A nanobody against a DjlA N-terminal domain protein

The starting design is a 123-residue nanobody (VHH) that sits across helices and loops of its target, a co-chaperone DjlA N-terminal domain-containing protein from Flavobacteriaceae. All structures and binding changes described here are computational predictions, not observations.

Target sequence: MSDFKTTWTQKELSAYLLLYCANVDYIESEEEVEMIRAKVDPAEYKSIHKEFEHDNDYQSIQKIQAAVERLGLSKTHIDIMIAEMKALFVADGEFDATEHALFNGIKKLLEEQ

Starting binder sequence: QVQLQESGGGLVQAGGSLRLSCAASERLSSLHNVGWFRQAPGREREFLAQIKLSSGRTYYAESVKDRTTISRDNAKNTVYLEMNNLNADDTGIYFCAAKRLDPYLSYILTAYWGQGTQVTVSS

Folding the sequences together gives this model.
């Protein structure tokens, strides 16, 4: 029931969300990794990455939603996260149909309370 | 539900080659990507190669890129892994995996895994 609670800071939430988005491919580009590592310090990155690897997609989405609610993120903060997701998807110069669909799905999920 | 079935494993001589197949239960065009992984006893699962099915673009792990090829046959719903110049370190269970966007929840990208096929490299 409360398995989806997190203690993430906003920076950790952003890193986790970006890891979820990068997970469309089995290998992340150097550009994507750098964007994610820039959100948190190395110890935080290692911790968030390990948690992400343990979670399935359902758990990931539920944790993200719960963290957004818990942190009380404003529309402005949500818009920043959406812009970061888009930047991640275009980082290697490829924004294919699956990535577009995933981006729009997550965007809608984040924008609806 | 996507089902993946690996085949083509077995005993291979050092210096030889392998060609593995991953047959999908659905058209490859319905999948985002297919990847190949392997796991040696006592070690973590290792990424080997990926193909994006919309573009055909391929990606390889640096450690194997000089001797590995991933390819597909859309008519057979099958993705292949070829690896040359095998050595004992290539022994392990080889898995294919695929990702597909959930048809109902567009924010869920579901991963599907095959059961794996054993490759044993003899010296």
């Amino acid at each position: 029931m409360s398995d989806f609670k997190t203690t993430w800071t906003q920076k950790e939430l952003s890193a986790y969300l970006l890891l979820y988005c990068a997970n469309v491919d089995y290998i992340e580009s150097e550009e994507e990794v750098e964007m994610i590592r820039a959100k948190v310090d190395p110890a935080e990155y290692k911790s968030i990455h390990k948690e992400f690897e343990h979670d399935n997609d359902y758990q990931s989405i539920q944790k993200i939603q719960a963290a957004v609610e818990r942190l009380g993120l404003s529309k402005t903060h949500i818009d920043i996260m959406i812009a970061e997701m888009k930047a991640l998807f275009v980082a290697d110069g490829e924004f294919d149909a699956t990535e577009h669909a995933l981006f729009n799905g997550i965007k809608k999920l984040l924008e609806e309370q | 539900q996507v089902q993946l079935q690996e085949s083509g494993g077995g005993l291979v001589q050092a210096g030889g080659s392998l060609r593995l197949s991953c047959a999908a239960s659905e058209r490859l065009s319905s999948l985002h990507n297919v990847g190949w992984f392997r796991q040696a006893p006592g070690r973590e699962r290792e990424f080997l190669a990926q193909i994006k099915l919309s573009s055909g673009r391929t990606y390889y792990a640096e450690s194997v890129k000089d001797r590995t090829t991933i390819s597909r046959d859309n008519a057979k719903n099958t993705v292949y892994l070829e690896m040359n110049n095998l050595n004992a370190d290539d022994t392990g269970i080889y898995f294919c995996a695929a990702k597909r966007l959930d048809p109902y929840l567009s924010y869920i990208l579901t991963a599907y895994w095959g059961q794996g096929t054993q490759v044993t490299v003899s010296s």

Residues are numbered sequentially along each chain, not by an antibody scheme. The binder surrounds target Tyr26 with side chains from its framework and all three binding loops (CDRs). CDR2 faces an acidic patch made of target Asp25, Glu94, Asp96 and Glu99, while CDR3 lays hydrophobic side chains against the target's helices. Each step alters the running best, which at first is the starting design.

Step 1. Binder Leu101, in CDR3, rests against target Ala101 and Leu102. If leucine 101 to tryptophan were adopted, would it be worth keeping for binding purposes? Prediction: No, binding declines sharply, and leucine stays. The variant has no reliable placement on the target, possibly because the large indole ring cannot fit against this helix.

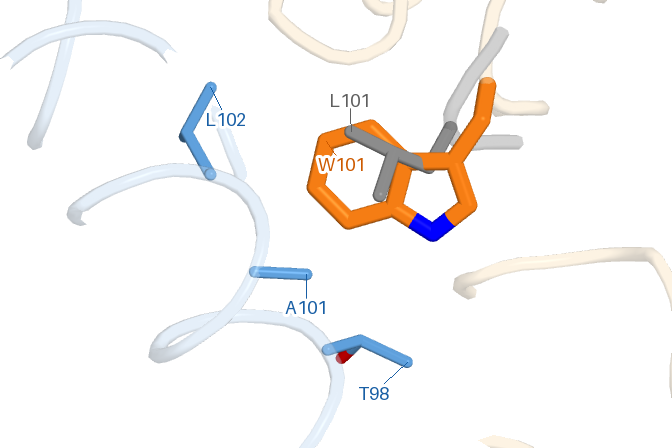
Leucine 101 to tryptophan, with the old side chain in gray, the new one in orange, and target Thr98, Ala101 and Leu102 in blue. Only one of the repeated predictions is pictured each time, with dashes for its possible hydrogen bonds; the text goes by what most predictions agree on, which may be fewer bonds.

Step 2. Binder Lys52, in CDR2, forms salt bridges across the acidic patch. In CDR3, Leu105 makes no lasting contact and Ile108 touches target Asp57 and Ile61. How does a variant with lysine 52 to arginine, leucine 105 to arginine and isoleucine 108 to leucine bind compared with the running best? Prediction: It binds more tightly, and all three changes are carried forward. Arg52 and Leu108 keep their predecessors' partners, and Arg105 stays free. Hydrogen bonds appear from binder Gln50 to target Asp25, binder Ser54 to target Asp96, and the binder's Leu109 backbone to target Tyr20. Arginine's broad charged group may suit the clustered acids, but this step cannot apportion credit.

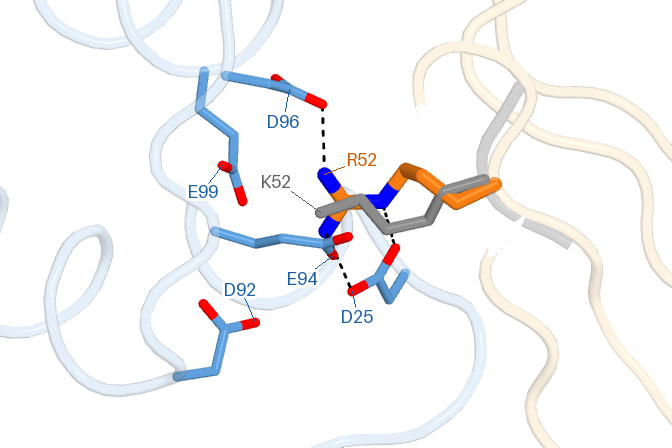
Lysine 52 to arginine, with target Asp25, Asp92, Glu94, Asp96 and Glu99.

Step 3. Binder Tyr59, in CDR2, touches target Ile27 and hydrogen-bonds to Glu94. In CDR3, Ser106 only grazes the target, while Tyr107 lies on target Ile61, Gly105, Ile106 and Leu109. Briefly, what do tyrosine 59 to aspartate, serine 106 to tyrosine and tyrosine 107 to leucine together do to binding? Prediction: They impair it greatly and are dropped. Tyr106 meets target Gly105, but Asp59 hardly reaches the target and Leu107 loses target Leu109. Neighbouring contacts also shift. An acid near target Glu94 and reduced helix coverage could both contribute.

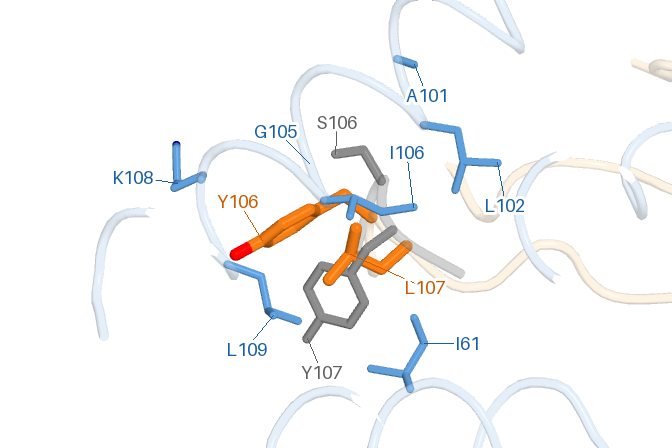
Tyrosine 107 to leucine and serine 106 to tyrosine, with target Ile61, Gly105, Ile106 and Leu109.

Step 4. In CDR3, binder Ala98 hydrogen-bonds through its backbone to target Tyr26, Ser106 skims a helix, and Tyr107 covers the hydrophobic patch around target Ile106. True or false: combining alanine 98 to threonine, serine 106 to arginine and tyrosine 107 to arginine alters binding very little. Prediction: False; binding deteriorates severely, and none is kept. No dependable bound arrangement emerges. Charge on a hydrophobic surface is a plausible cause, although the changes are not separated.

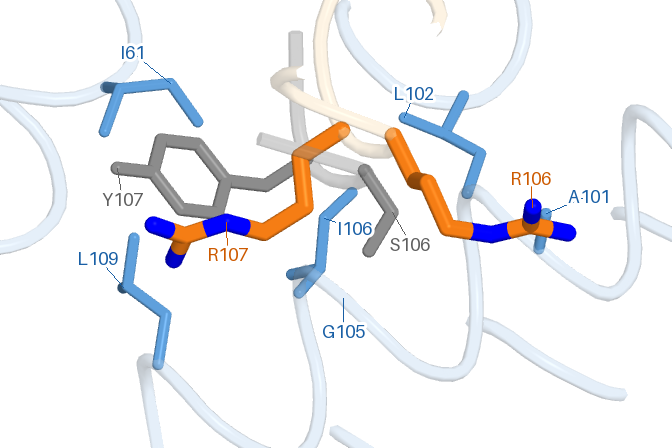
Tyrosine 107 to arginine and serine 106 to arginine, with target Ile61, Leu102, Ile106 and Leu109.

Step 5. Besides covering that patch, binder Tyr107 makes a backbone hydrogen bond to target Tyr20. Would tyrosine 107 to asparagine be worth keeping on its own? Prediction: No, binding declines, so tyrosine stays. Asn107 preserves the backbone bond and most of the packing but no longer reaches target Leu109. A small polar side chain probably covers this surface less well than an aromatic ring.

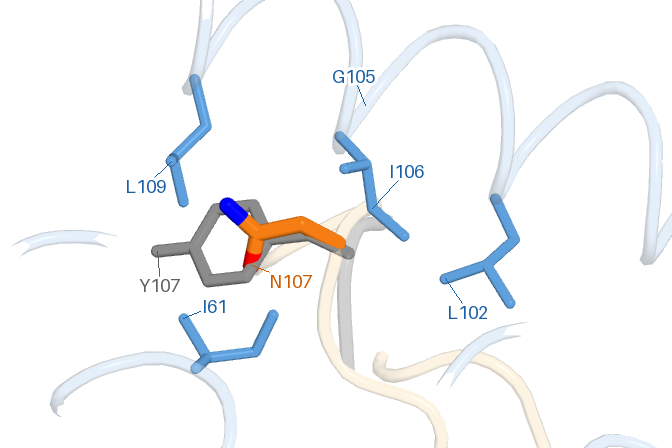
Tyrosine 107 to asparagine, with target Ile61, Gly105, Ile106 and Leu109.

Step 6. The binder's own Leu109, in CDR3, touches target Val24 and bonds through its backbone to target Tyr20. How does the leucine 109 to arginine variant bind compared with the running best? Prediction: It binds far more weakly and is discarded. Its position on the target is uncertain, which suggests that a long, charged side chain is hard to accommodate here.

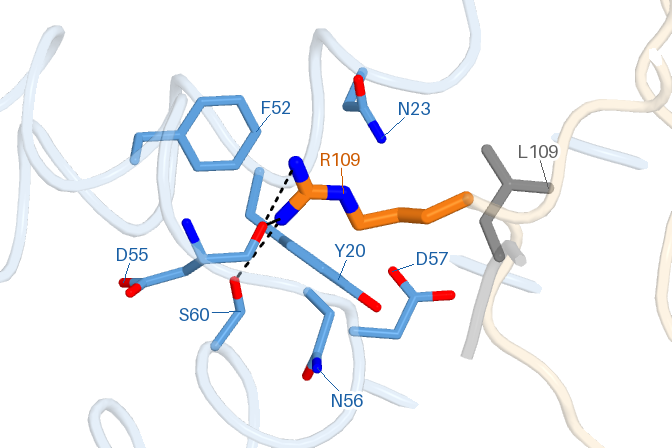
Leucine 109 to arginine, with target Tyr20, Asn23, Phe52 and Asp57.

Step 7. Binder Ser55, in CDR2, hydrogen-bonds to target Glu94. Briefly, what does serine 55 to isoleucine do to binding? Prediction: It has little effect, and the running best stands. Ile55 only brushes Glu94, and binder Arg52 and Tyr59 lose their polar links to that residue. These particular links may therefore contribute little.

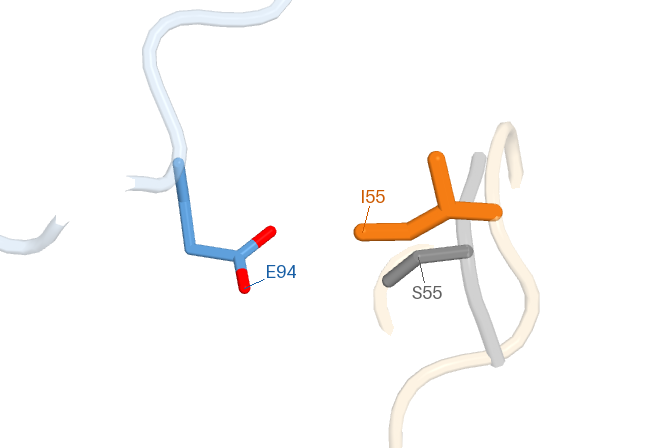
Serine 55 to isoleucine, with target Glu94.

Step 8. Binder Ser55 thus still bonds to target Glu94. True or false: compared with the running best, serine 55 to glutamine alters binding very little. Prediction: False; binding improves, and glutamine is carried forward. Gln55 has no persistent target contact. Elsewhere, binder His32 gains a hydrogen bond to target Thr98, while binder Ser54 loses its bond to target Asp96. The contacts do not clearly explain the gain.

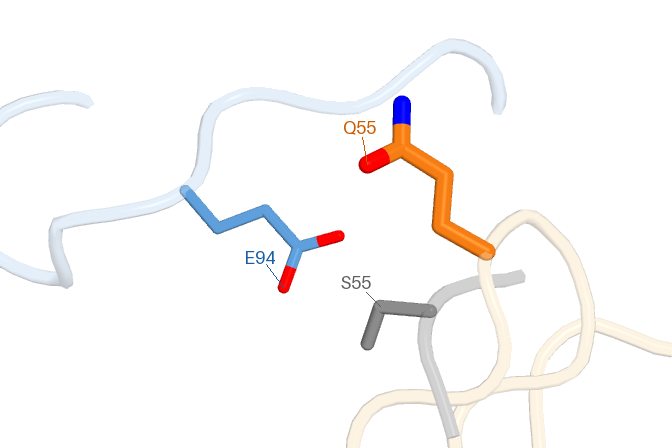
Serine 55 to glutamine, with target Glu94.

Step 9. Binder Leu101 lies against target Ala101 and Leu102. If leucine 101 to isoleucine were adopted, would it be worth keeping? Prediction: No, binding declines, and leucine remains. Ile101 touches target Thr98 and Leu102 but gives up Ala101. The two side chains are the same size, so the position of the branch probably matters.

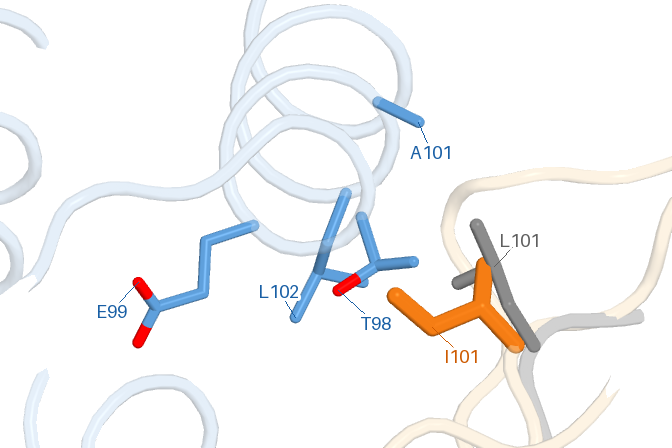
Leucine 101 to isoleucine, with target Thr98, Glu99, Ala101 and Leu102.

Step 10. Binder Ala111, in CDR3, has no stable contact with the target. How does the alanine 111 to leucine variant bind compared with the running best? Prediction: It binds more tightly and becomes the running best. Leu111 reaches target Tyr26, which also gains hydrogen bonds with binder Asn33 and the backbone of binder Ala97. Binder Lys99 adds a bond to the backbone of target Asp25. The longer side chain probably helps enclose the tyrosine ring.

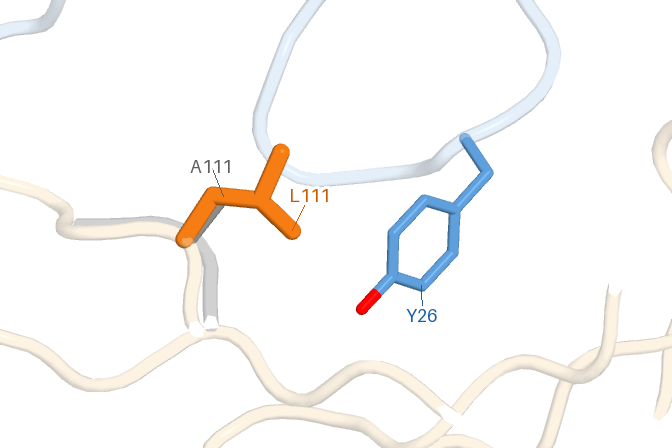
Alanine 111 to leucine, with target Tyr26.

Step 11. Target Tyr26 is hydrogen-bonded by binder Asn33 in CDR1, grazed by binder Gly35 and flanked by binder Leu111. Briefly, what do asparagine 33 to aspartate, glycine 35 to leucine and leucine 111 to asparagine do to binding? Prediction: They impair it severely and are dropped. The variant cannot be placed with confidence. Added charge, crowding and lost hydrophobic contact could each disturb the pocket around Tyr26.

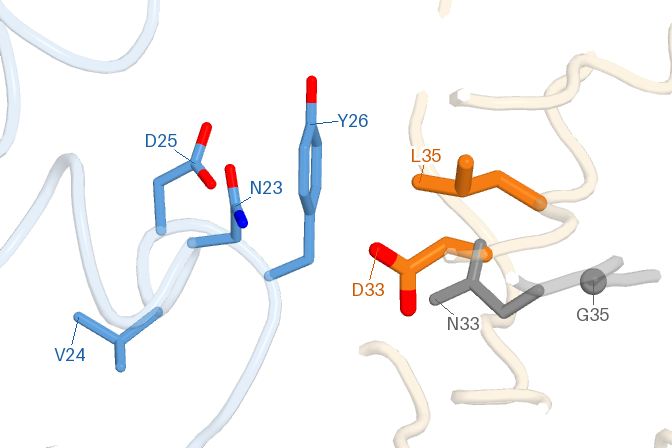
Asparagine 33 to aspartate and glycine 35 to leucine, with target Asn23, Val24, Asp25 and Tyr26.

Step 12. Binder Ser54, in CDR2, now only brushes target Asp96. True or false: serine 54 to threonine alters binding very little. Prediction: True, and serine is retained. Thr54 makes the same glancing contact, so its extra methyl group seems to add nothing at this edge of the interface.

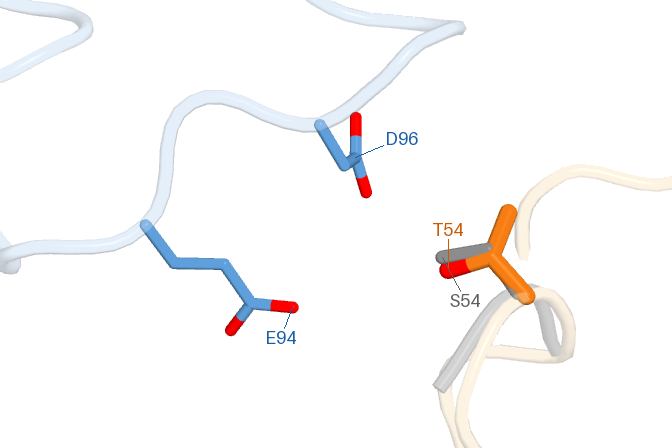
Serine 54 to threonine, with target Glu94 and Asp96.

Step 13. In the running best, binder Leu101 nestles among target Thr98, Ala101 and Leu102. Would leucine 101 to phenylalanine be worth keeping? Prediction: No, binding declines steeply, and leucine stays. Phe101 loses target Ala101, and the backbone bond from binder Ala98 to target Tyr26 disappears, although binder Ser54 regains its bond to target Asp96. Together with tryptophan and isoleucine, this suggests a site that prefers leucine's shape and tolerates aromatic bulk least.

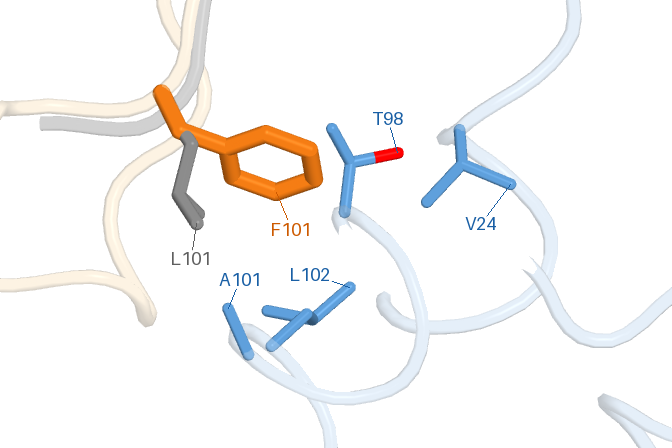
Leucine 101 to phenylalanine, with target Val24, Thr98, Ala101 and Leu102.

Step 14. In CDR2, binder Arg57 forms a salt bridge with target Glu94, and binder Tyr59 now skims target Asp25 and Glu94. In CDR3, Leu108 touches target Asp57 and Ile61. How does a variant with arginine 57 to phenylalanine, tyrosine 59 to lysine and leucine 108 to aspartate compare with the running best? Prediction: It binds far more weakly and is set aside. Lys59 gains a salt bridge to target Asp25, but Phe57 merely rests on Glu94. Asp108 loses Ile61 and sits close to the negative Asp57, and several CDR3 hydrogen bonds vanish. Repulsion probably contributes, though its share is not isolated.

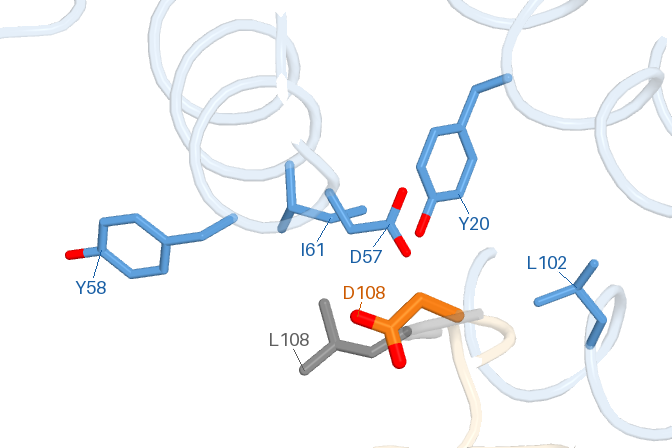
Leucine 108 to aspartate, with target Tyr20, Asp57, Tyr58 and Ile61.

Step 15. Binder Arg52 engages the acidic patch, Tyr107 the hydrophobic patch, and Leu111 the target's Tyr26. Briefly, what do arginine 52 to alanine, tyrosine 107 to arginine and leucine 111 to proline do to binding? Prediction: They impair it greatly, and none is kept. There is no trustworthy bound structure to inspect. All three contact regions are altered at once, so the loss cannot be assigned to any one.

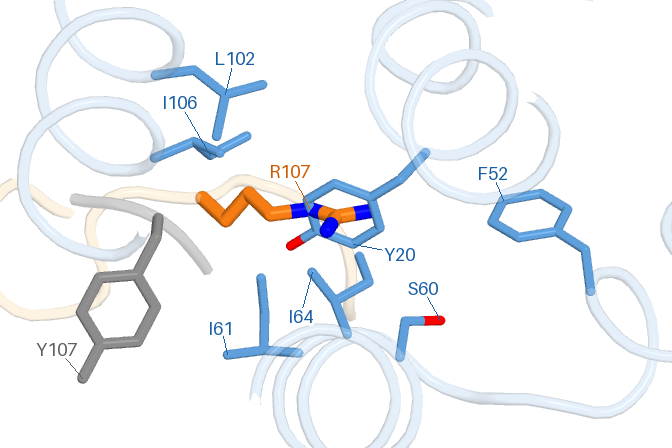
Tyrosine 107 to arginine, with the variant laid onto the earlier design's pose beside target Tyr20, Ile61, Leu102 and Ile106.

Step 16. Binder Arg52 pairs with target Asp25, Glu94, Asp96 and Glu99. True or false: arginine 52 to lysine alters binding very little. Prediction: False; binding deteriorates, so arginine stays. Lys52 keeps the same salt bridges, but binder Gln50 loses its hydrogen bond to target Asp25. This reversal isolates one change from step 2 and suggests that arginine offers more than charge, perhaps a better hydrogen-bonding geometry.

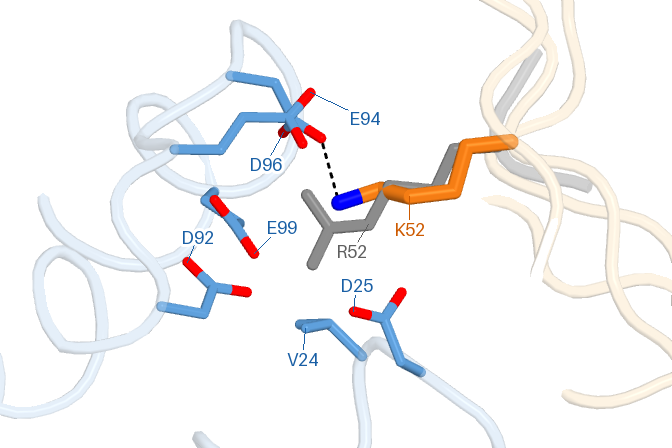
Arginine 52 to lysine, with target Asp25, Glu94, Asp96 and Glu99.

Step 17. Binder Leu108 lies against target Asp57 and Ile61. If leucine 108 to threonine were adopted, would it be worth keeping? Prediction: No, binding declines, and leucine remains. Thr108 touches Asp57 but not Ile61, and other CDR3 residues lose contacts with target Tyr20, Asn23 and Leu102. As with aspartate, a shorter, more polar side chain seems to seat the loop less well.

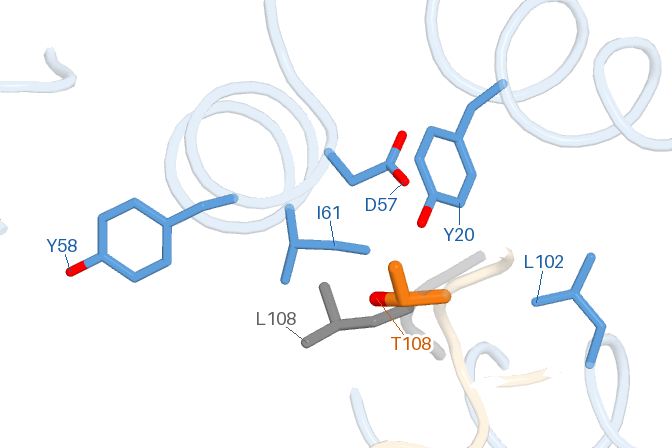
Leucine 108 to threonine, with target Tyr20, Asp57, Ile61 and Leu102.

Step 18. Binder Asn33 hydrogen-bonds to target Tyr26 and to the backbone of target Val24. How does the asparagine 33 to arginine variant bind compared with the running best? Prediction: It binds far more weakly and is discarded. Arg33 gains a salt bridge to target Asp25 but loses the hydrogen bond to Tyr26. Binder His32 switches partners, and binder Gln50 loses its bond to Asp25. The new charge pair apparently cannot repay the disruption of a closely fitted polar network.

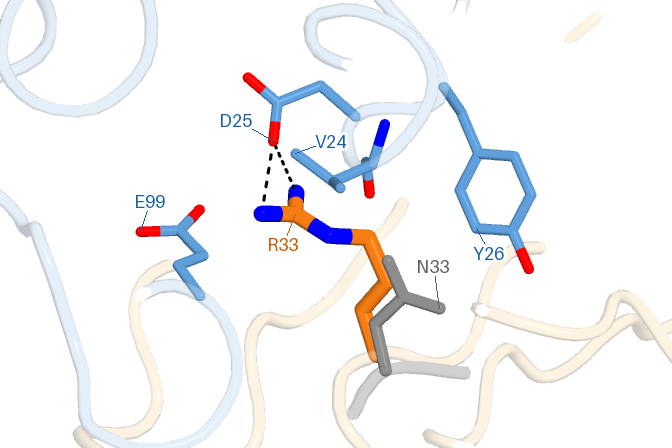
Asparagine 33 to arginine, with target Val24, Asp25, Tyr26 and Glu99.

Step 19. Binder Lys99, in CDR3, lies along target Tyr26 and hydrogen-bonds to target Asn23 and the backbones of Asn23 and Asp25. Briefly, what does lysine 99 to histidine do to binding? Prediction: It impairs it severely, and lysine stays. The binder adopts a different pose, with His99 against target Tyr58 and Ile61. Histidine probably lacks the reach and the charged amino group needed for the original bonds.

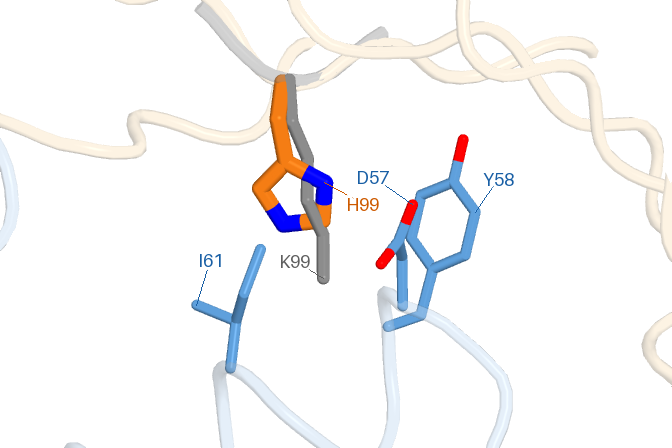
Lysine 99 to histidine, with the old binder laid onto the new pose beside target Asp57, Tyr58 and Ile61.

The overall best is the design from step 10, which has a confidently modelled interface and is predicted to bind far better than the start. It carries lysine 52 to arginine, serine 55 to glutamine, leucine 105 to arginine, isoleucine 108 to leucine and alanine 111 to leucine.

Final binder sequence: QVQLQESGGGLVQAGGSLRLSCAASERLSSLHNVGWFRQAPGREREFLAQIRLSQGRTYYAESVKDRTTISRDNAKNTVYLEMNNLNADDTGIYFCAAKRLDPYRSYLLTLYWGQGTQVTVSS

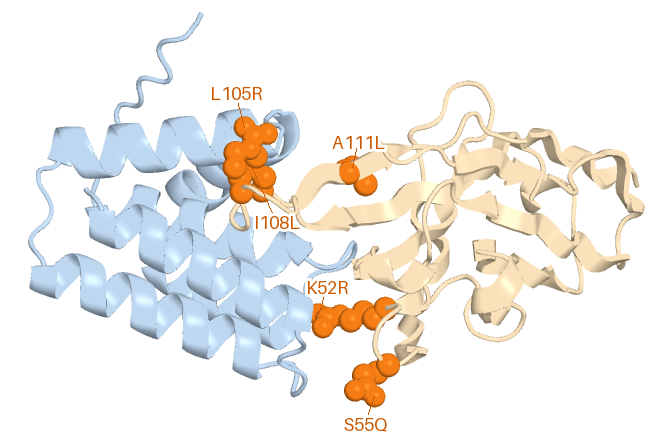
The whole final complex, with the target in pale blue, the binder in pale orange, and side chains that differ from the start as orange spheres.

The predictions favor a binder that closely encloses target Tyr26. Binder Phe37, Phe47, Ala97 and Leu111 supply nonpolar walls, while His32, Asn33, Gln50 and Lys99 hydrogen-bond to the target stretch from Asn23 to Tyr26. Opposite the acidic patch, they favor arginine over lysine at binder position 52, with binder Arg57 also pairing with target Glu94. Along the helices, they favor well-fitted hydrophobic side chains: leucine at binder positions 101, 108 and 109, and tyrosine at 107. Binder positions 54 and 55 are more tolerant, and glutamine is preferred at 55 for no evident structural reason.

On the same predictions, the things to avoid in the binder are aromatic bulk or isoleucine at 101, charged or small polar side chains at 107 to 109, and replacements at 33 or 99 that upset the hydrogen bonds around target Tyr26, even when they offer a new salt bridge.